Researcher: The target has just one tryptophan, and it lies within the surface we want to cover. What surrounds it, and what does the binder bring? The target is a ferritin-like domain protein from Nitrospirillum, and the binder is a 75-residue minibinder.
Target: MAQKTLQTMFIEELRDIYSAERQIVRALPKLAKAASADDLRQALETHLEETRGQVERLDKVFETLDTSSRSRGKKCEAMEGMLSEANELLDLGLSPEALDSAIIAAAQKVEHYEIASYGSAIAWALALGYNEAADILSETLEEEKNADQILNKASRTVNDTAAEQVRAA
Starting binder, our first reference: GDDDDDDDERIHRDLLRAFAERWRAGVPPSEIAEAILRRLEAARSSSGSSSLSARSYEEYALYFRSLARRLERLS

The two are predicted to dock like this:
């Protein structure tokens, strides 16, 4: 039975993030395949590769701590809900542009949850004196922030294409 | 920009500190999360709304409710 300590809170956060990352790895291929814009599809495929590396990076973090902590991670219910909603978009019969916009919004929700989650994990790692874990987690936080900015750029590209079509008509 | 990111990170860190302190003092996690959400909503209303600010509030609310639910399962 785990004590209610900051360390227990930190380990539980890592387990939640680990579940979330593995769910994202499973979901990204389908979302990338559904994307019509090349920029969006490439962003999602690139992030899939990053996310696979982020799972491995979490394995490293668990190794710096108590290795028994990672083996039976709890399912991240928040991520399951977000990805369920993302998958529902694929069945709505949206036009290609509307679907791309919906996929970007769904992917950005995922990124923002992860940014908050890694921010929490880093803050707690630092407070507990786990400086190596904090450094490793910070690498992922920077990747998630960059992925969010890439999605912002893809969103503007979709909008620019729509605006160009209106002007040309 | 960069200044907005620094402010968001500082706010997040301050909220986490308050959350942890109250949780260790025995306050139920759901009460802590709702107090945090009231503070975030008040801050959003006083500064005026934007699409970025509204999105940040909604996503922080999702995160802190998720955190509270997870901590209640430890009880």
């Amino acid at each position: 039975m785990a004590q209610k300590t900051l360390q227990t809170m930190f380990i539980e956060e890592l387990r939640d993030i680990y579940s979330a990352e593995r769910q994202i790895v499973r979901a990204l291929p389908k979302l990338a395949k559904a994307a019509s814009a090349d920029d969006l599809r490439q962003a999602l495929e690139t992030h899939l590769e990053e996310t696979r590396g982020q799972v491995e990076r979490l394995d490293k973090v668990f190794e710096t701590l108590d290795t028994s902590s990672r083996s039976r991670g709890k399912k991240c219910e928040a991520m399951e809900g977000m990805l369920s909603e993302a998958n529902e978009l694929l069945d709505l019969g949206l036009s290609p542009e509307a679907l791309d916009s919906a996929i970007i919004a769904a992917a950005q929700k995922v990124e923002h949850y992860e940014i908050a989650s890694y921010g929490s994990a880093i803050a707690w790692a630092l407070a507990l004196g786990y400086n190596e874990a904090a450094d490793i987690l910070s690498e992922t936080l920077e990747e998630e922030k960059n992925a969010d900015q890439i999605l912002n750029k893809a969103s503007r590209t979709v909008n620019d294409t729509a605006a160009e079509q209106v002007r040309a008509a | 920009g960069d200044d907005d990111d620094d402010d968001d990170e500082r706010i997040h860190r301050d909220l986490l500190r308050a959350f942890a302190e109250r949780w260790r003092a025995g306050v139920p996690p759901s009460e802590i999360a709702e107090a945090i959400l009231r503070r975030l909503e008040a801050a959003r209303s006083s500064s005026g709304s934007s699409s970025l600010s509204a999105r940040s509030y909604e996503e922080y609310a999702l995160y802190f409710r998720s955190l509270a639910r997870r901590l209640e399962r430890l009880s």

Modeller: That tryptophan is the target's Trp124, on a mostly helical surface. The binder's Leu16 and Leu67 pack against it. Nearby, the binder's Tyr63 hydrogen-bonds to the target's Glu13 and Ser120, and its Arg70 forms salt bridges with the target's Glu13 and Asp16. All of this, structures and binding changes alike, is a computer model's prediction; nothing here has been observed in an experiment.

Researcher: Start with helix 1 of the binder, where Trp23 sits over the target's Lys4 and Met9. Does p.Trp23Tyr tighten or loosen the complex?

Modeller: It loosens the modelled complex, by a large margin, so the reference stays. Trp23 packs on Lys4 and Met9 with a broad aromatic surface. Tyrosine is aromatic too, but smaller, and the model doesn't settle on a reliable placement for this variant. The contacts therefore can't explain why the predicted loss is so large.

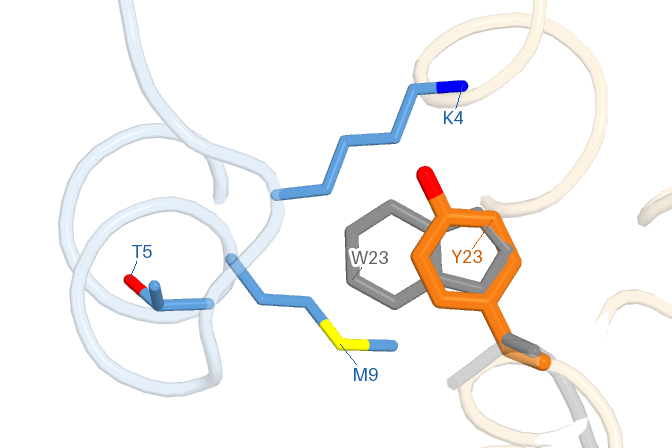
Close-up of p.Trp23Tyr laid onto the earlier design's pose, with the old side chain gray, the new one orange and the target's Lys4, Thr5 and Met9 blue. Dashes in these pictures mark polar contacts in a single prediction; the description keeps to bonds found in a majority of the models.

Researcher: Also on helix 1, Arg13 only grazes the target's Ala123. p.Arg13Trp: good idea or bad idea for binding?

Modeller: Neither, really; predicted binding holds about steady, and the reference is kept. The tryptophan does pack on Ala123, where arginine made only marginal contact. Perhaps the extra contact with so small a residue is worth little.

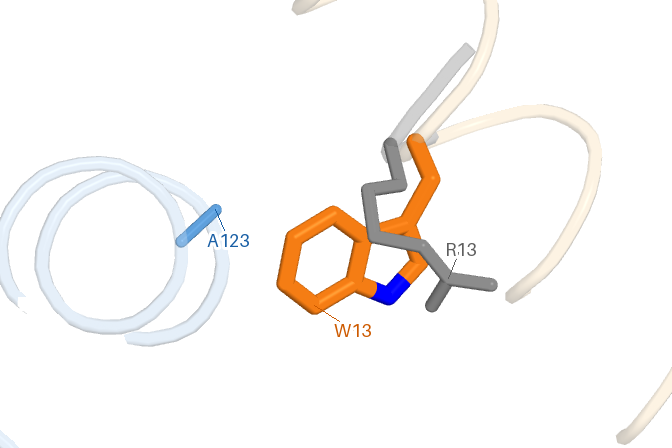
Close-up of p.Arg13Trp, with the target's Ala123.

Researcher: Glu9, near the start of helix 1, forms a salt bridge with the target's Lys145. Is p.Glu9Val an upgrade over the reference?

Modeller: No, the model calls it a sideways move, and Glu9 stays in the reference. Valine has no charge to offer Lys145, and it finds no lasting contact of its own. Elsewhere, the binder's Trp23 picks up packing on the target's Thr5. The salt bridge seems to contribute little here, possibly because charged groups at a surface are also well served by water.

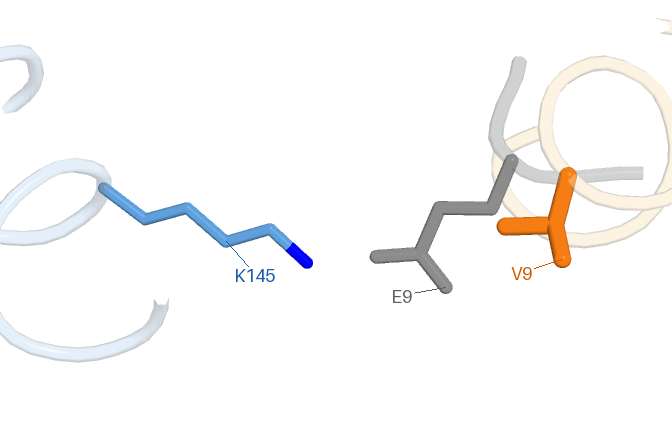
Close-up of p.Glu9Val, with the target's Lys145.

Researcher: Back to the tryptophan. Leu16 packs on the target's Ser120 and Trp124. What does p.Leu16Asn do to the complex?

Modeller: It is predicted to loosen it, plainly, and the reference is unchanged. Leucine gives Trp124 a nonpolar partner. Asparagine is shorter and polar, so it probably can't replace that packing, though the variant's pose is too uncertain to show what it touches instead.

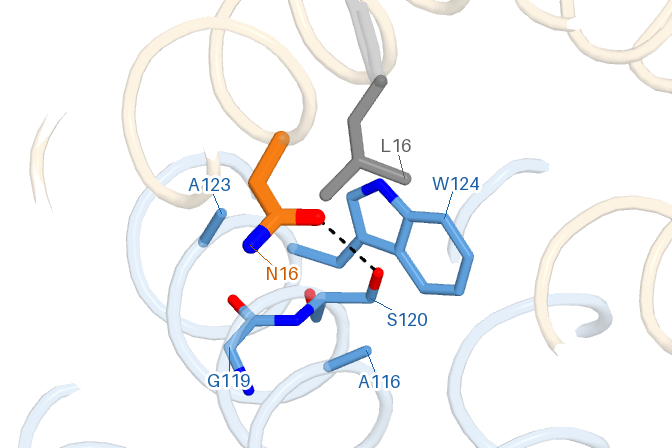
Close-up of p.Leu16Asn, with the target's Ala116, Gly119, Ser120, Ala123 and Trp124.

Researcher: Over to helix 3 of the binder. Arg69 is at the edge, just reaching the target's Glu77. p.Arg69Glu: good idea or bad?

Modeller: Bad idea; predicted binding drops sharply, and Arg69 remains in the reference. The substitution puts a negative charge where a positive one faced Glu77, so repulsion is a likely contributor. The variant has no dependable pose, so that stays an inference.

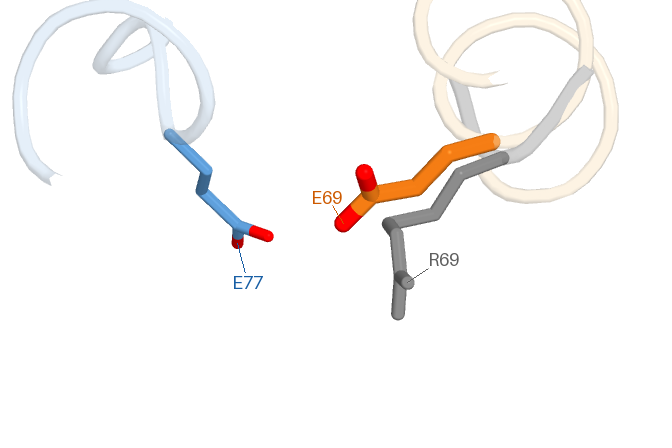
Close-up of p.Arg69Glu laid onto the earlier design's pose, with the target's Glu77.

Researcher: Leu71, further along helix 3, packs on the target's Met9. Is p.Leu71Ile an upgrade? The two side chains are the same size and equally greasy.

Modeller: No, it's a predicted downgrade, and a large one; the reference stands. Isoleucine branches closer to the backbone than leucine, so it may not fill the space beside Met9 in the same way. With no trustworthy pose for the variant, the contacts can't confirm that.

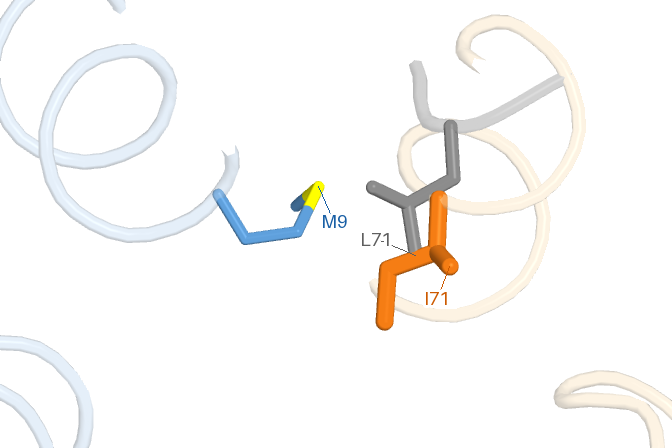
Close-up of p.Leu71Ile, with the target's Met9.

Researcher: On helix 1, Ala20 just brushes the target's Leu6. Does p.Ala20Thr tighten or loosen things?

Modeller: It tightens the modelled complex, a plain gain, so this variant becomes the new reference. Alanine has nothing to hydrogen-bond with, whereas threonine forms a hydrogen bond to the target's Trp124. That added polar contact, from a side chain still small, probably accounts for some of the improvement.

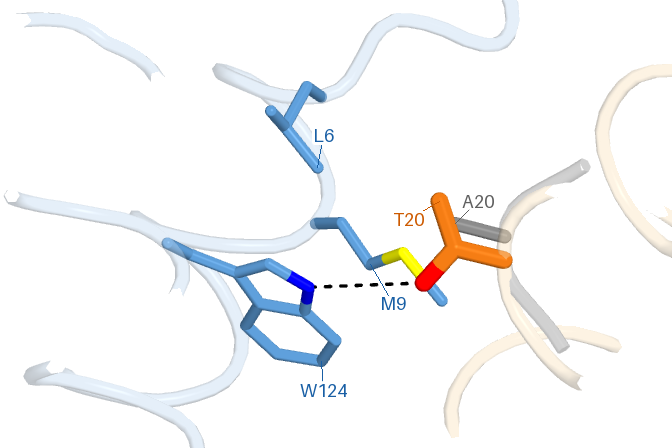
Close-up of p.Ala20Thr, with the target's Leu6, Met9 and Trp124.

Researcher: With Thr20 in place, look at Arg55 at the start of helix 3, packed on the target's His112. p.Arg55Phe: good idea or bad idea?

Modeller: Bad idea, with a plain predicted drop, and Arg55 stays. Phenylalanine actually touches more: His112, Ile115 and Ala116. Elsewhere, the binder's Glu9 ends up near the target's Glu142, a pairing of like charges that could cost something. Otherwise the contacts don't explain the loss.

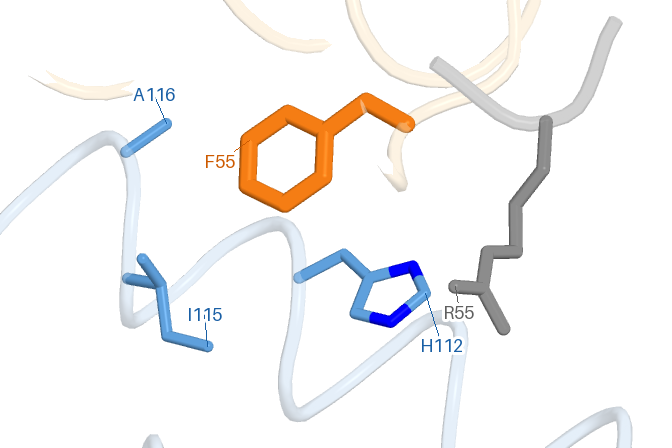
Close-up of p.Arg55Phe, the old binder laid onto the new pose, with the target's His112, Ile115 and Ala116.

Researcher: One turn along helix 3, Glu59 both hydrogen-bonds to and packs on that same His112. Is p.Glu59Ile an upgrade over the reference?

Modeller: Yes, a large predicted upgrade, and it is carried forward as the new reference. Isoleucine gives up the hydrogen bond but packs on the target's Lys109 and His112. Around it, the binder's Arg55 gains a hydrogen bond to His112 and Tyr60 packs on Ala116, while His12 loses a hydrogen bond to Ala116's backbone and Tyr63 its packing there. A nonpolar side chain probably suits this spot better than a charged one.

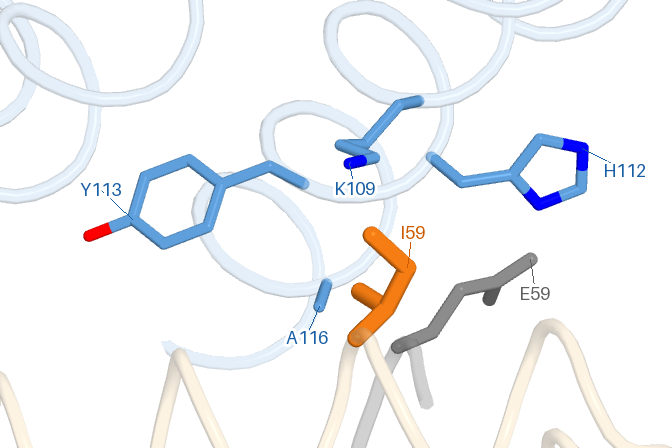
Close-up of p.Glu59Ile, with the target's Lys109, His112, Tyr113 and Ala116.

Researcher: Arg55 now hydrogen-bonds to the target's Gln108 and His112. Does p.Arg55Phe tighten or loosen this new reference?

Modeller: It loosens the complex in the model, again plainly, so the reference keeps Arg55. Phenylalanine packs on Lys109 and His112 but cannot make arginine's hydrogen bonds, and losing them is a reasonable explanation in this background.

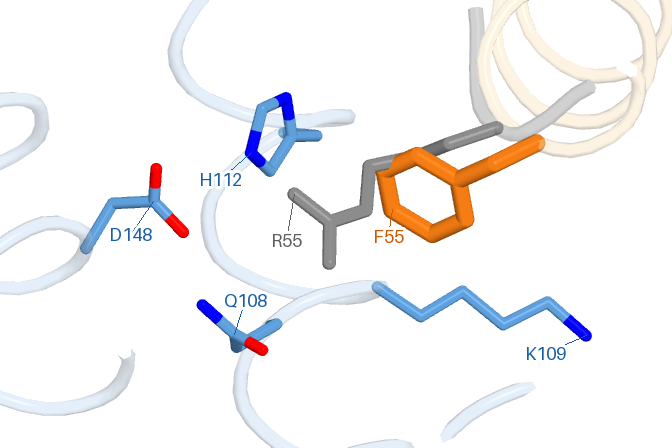
Close-up of p.Arg55Phe, with the target's Gln108, Lys109, His112 and Asp148.

Researcher: What about the binder's C-terminal residue, Ser75, which has no steady target contact? p.Ser75Gln: good or bad for binding?

Modeller: Neither; predicted binding stays about level, and the reference is retained. Glutamine is longer but finds no steady contact either, which fits the flat result. Trp23 adds packing on the target's Thr8, with no clear benefit.

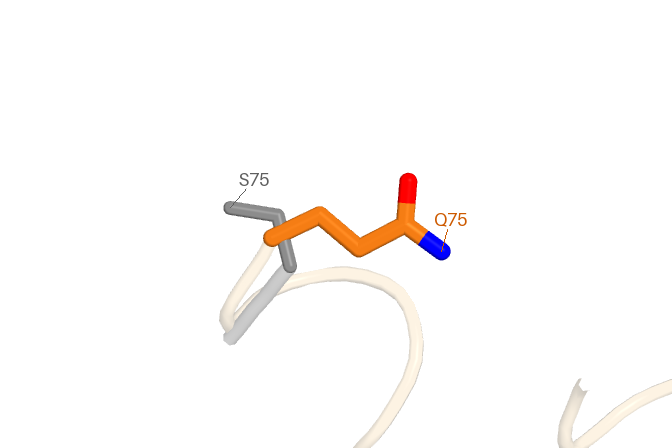
Close-up of p.Ser75Gln, with no target residue close enough to be drawn.

Researcher: Arg13 now packs on the target's Gly119 and Ala123. Is p.Arg13Tyr an upgrade?

Modeller: No, a sideways move by prediction, and Arg13 stays. Tyrosine keeps the packing on Gly119 but loses Ala123, while the binder's Arg69 gains a salt bridge with the target's Glu77. These changes may roughly offset each other.

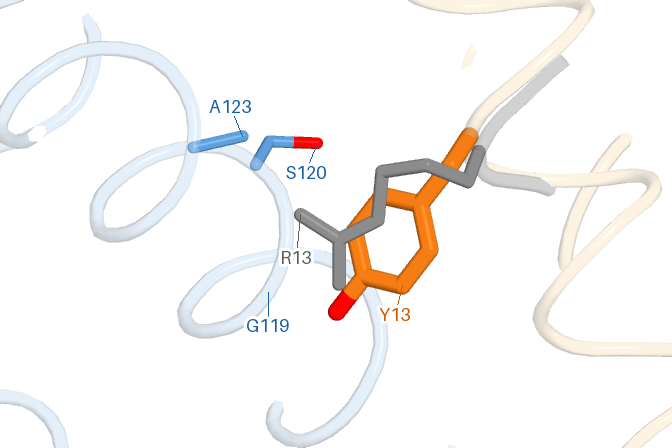
Close-up of p.Arg13Tyr, with the target's Gly119, Ser120 and Ala123.

Researcher: Trp23 packs on the target's Lys4, Thr5 and Met9 in this reference. What does p.Trp23Tyr do here?

Modeller: It neither tightens nor loosens the modelled complex noticeably, so tryptophan is kept. Tyrosine still packs on Lys4 and Met9, losing only Thr5. The retained aromatic packing probably explains the level result, but not why the same substitution fares so badly in the starting design.

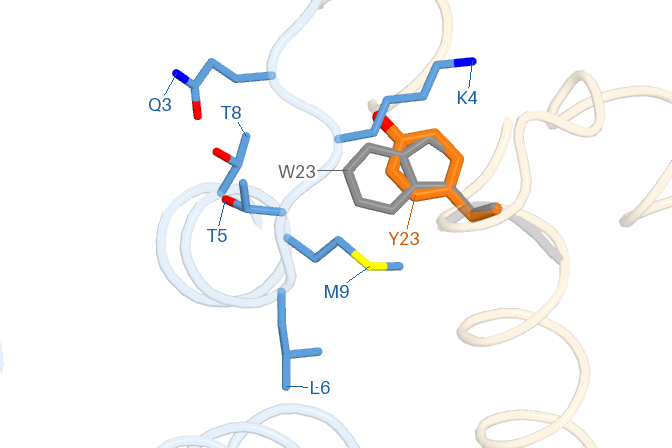
Close-up of p.Trp23Tyr, with the target's Gln3, Lys4, Thr5, Leu6, Thr8 and Met9.

Researcher: Next door, Arg24 skims the target's Lys4 and Leu6. p.Arg24Glu reverses its charge. Good idea or bad?

Modeller: Neither, by prediction; binding is about the same and the reference holds. Glutamate only skims Leu6. With so little contact before or after, the charge probably has little to act on.

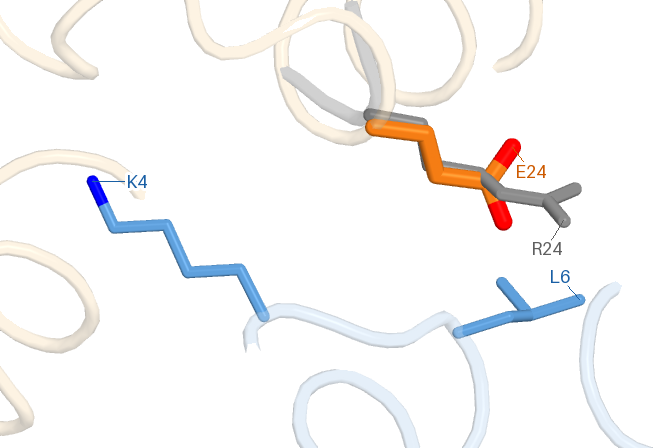
Close-up of p.Arg24Glu, with the target's Lys4 and Leu6.

Researcher: And Phe19, packed on the target's Met9: is p.Phe19Trp an upgrade?

Modeller: No, another sideways move in the model, so Phe19 stays. Tryptophan packs on Met9 as phenylalanine does, and one aromatic ring system seems to serve as well as the other. Trp23 also gains a hydrogen bond to the backbone of the target's Thr5, without visible advantage.

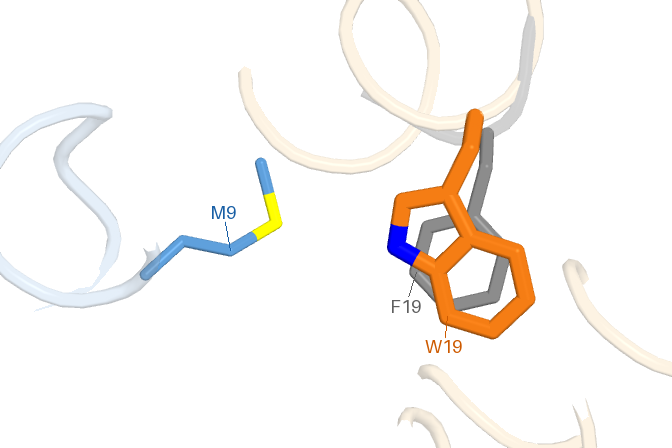
Close-up of p.Phe19Trp, with the target's Met9.

Researcher: So which design is best overall?

Modeller: The reference carrying p.Ala20Thr and p.Glu59Ile, predicted to bind far better than the starting design.
Best design: GDDDDDDDERIHRDLLRAFTERWRAGVPPSEIAEAILRRLEAARSSSGSSSLSARSYEIYALYFRSLARRLERLS

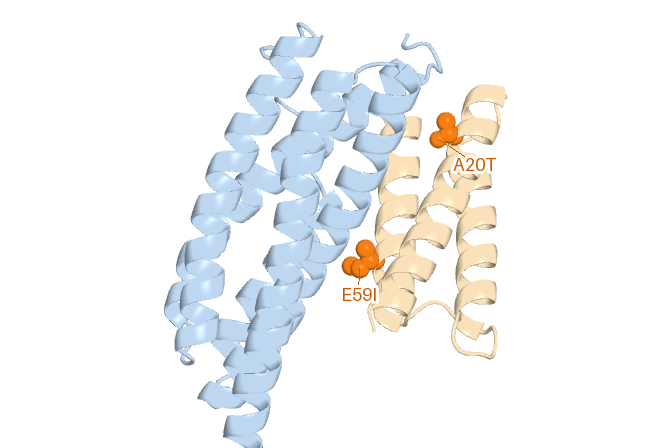
The whole final complex, target pale blue and binder pale orange, with the side chains that differ from the start as orange spheres.

Researcher: What does this target want from a binder?

Modeller: The predictions favor two helices with a greasy core and selective polar contacts.

On helix 1, they favor leucine at 16 against Trp124, small threonine at 20 to hydrogen-bond with it, and an aromatic at 19 over Met9. Position 23 also suits an aromatic; tryptophan is the safer choice, since tyrosine's result depends on the background.

On helix 3, they favor arginine at 55 near Gln108 and His112, nonpolar isoleucine at 59 over Lys109 and His112, and leucine at 71 by Met9. Arg70 and Arg73 pair with the target's acidic Glu13, Asp16 and Glu77, while Tyr63 bonds to Glu13 and Ser120; those three are untested, so their importance is only inferred.

What to avoid: asparagine at 16, phenylalanine at 55, isoleucine at 71 and a negative charge at 69. Positions 9, 13, 24 and 75 tolerate the substitutions tried, so they look like poor places to seek large gains.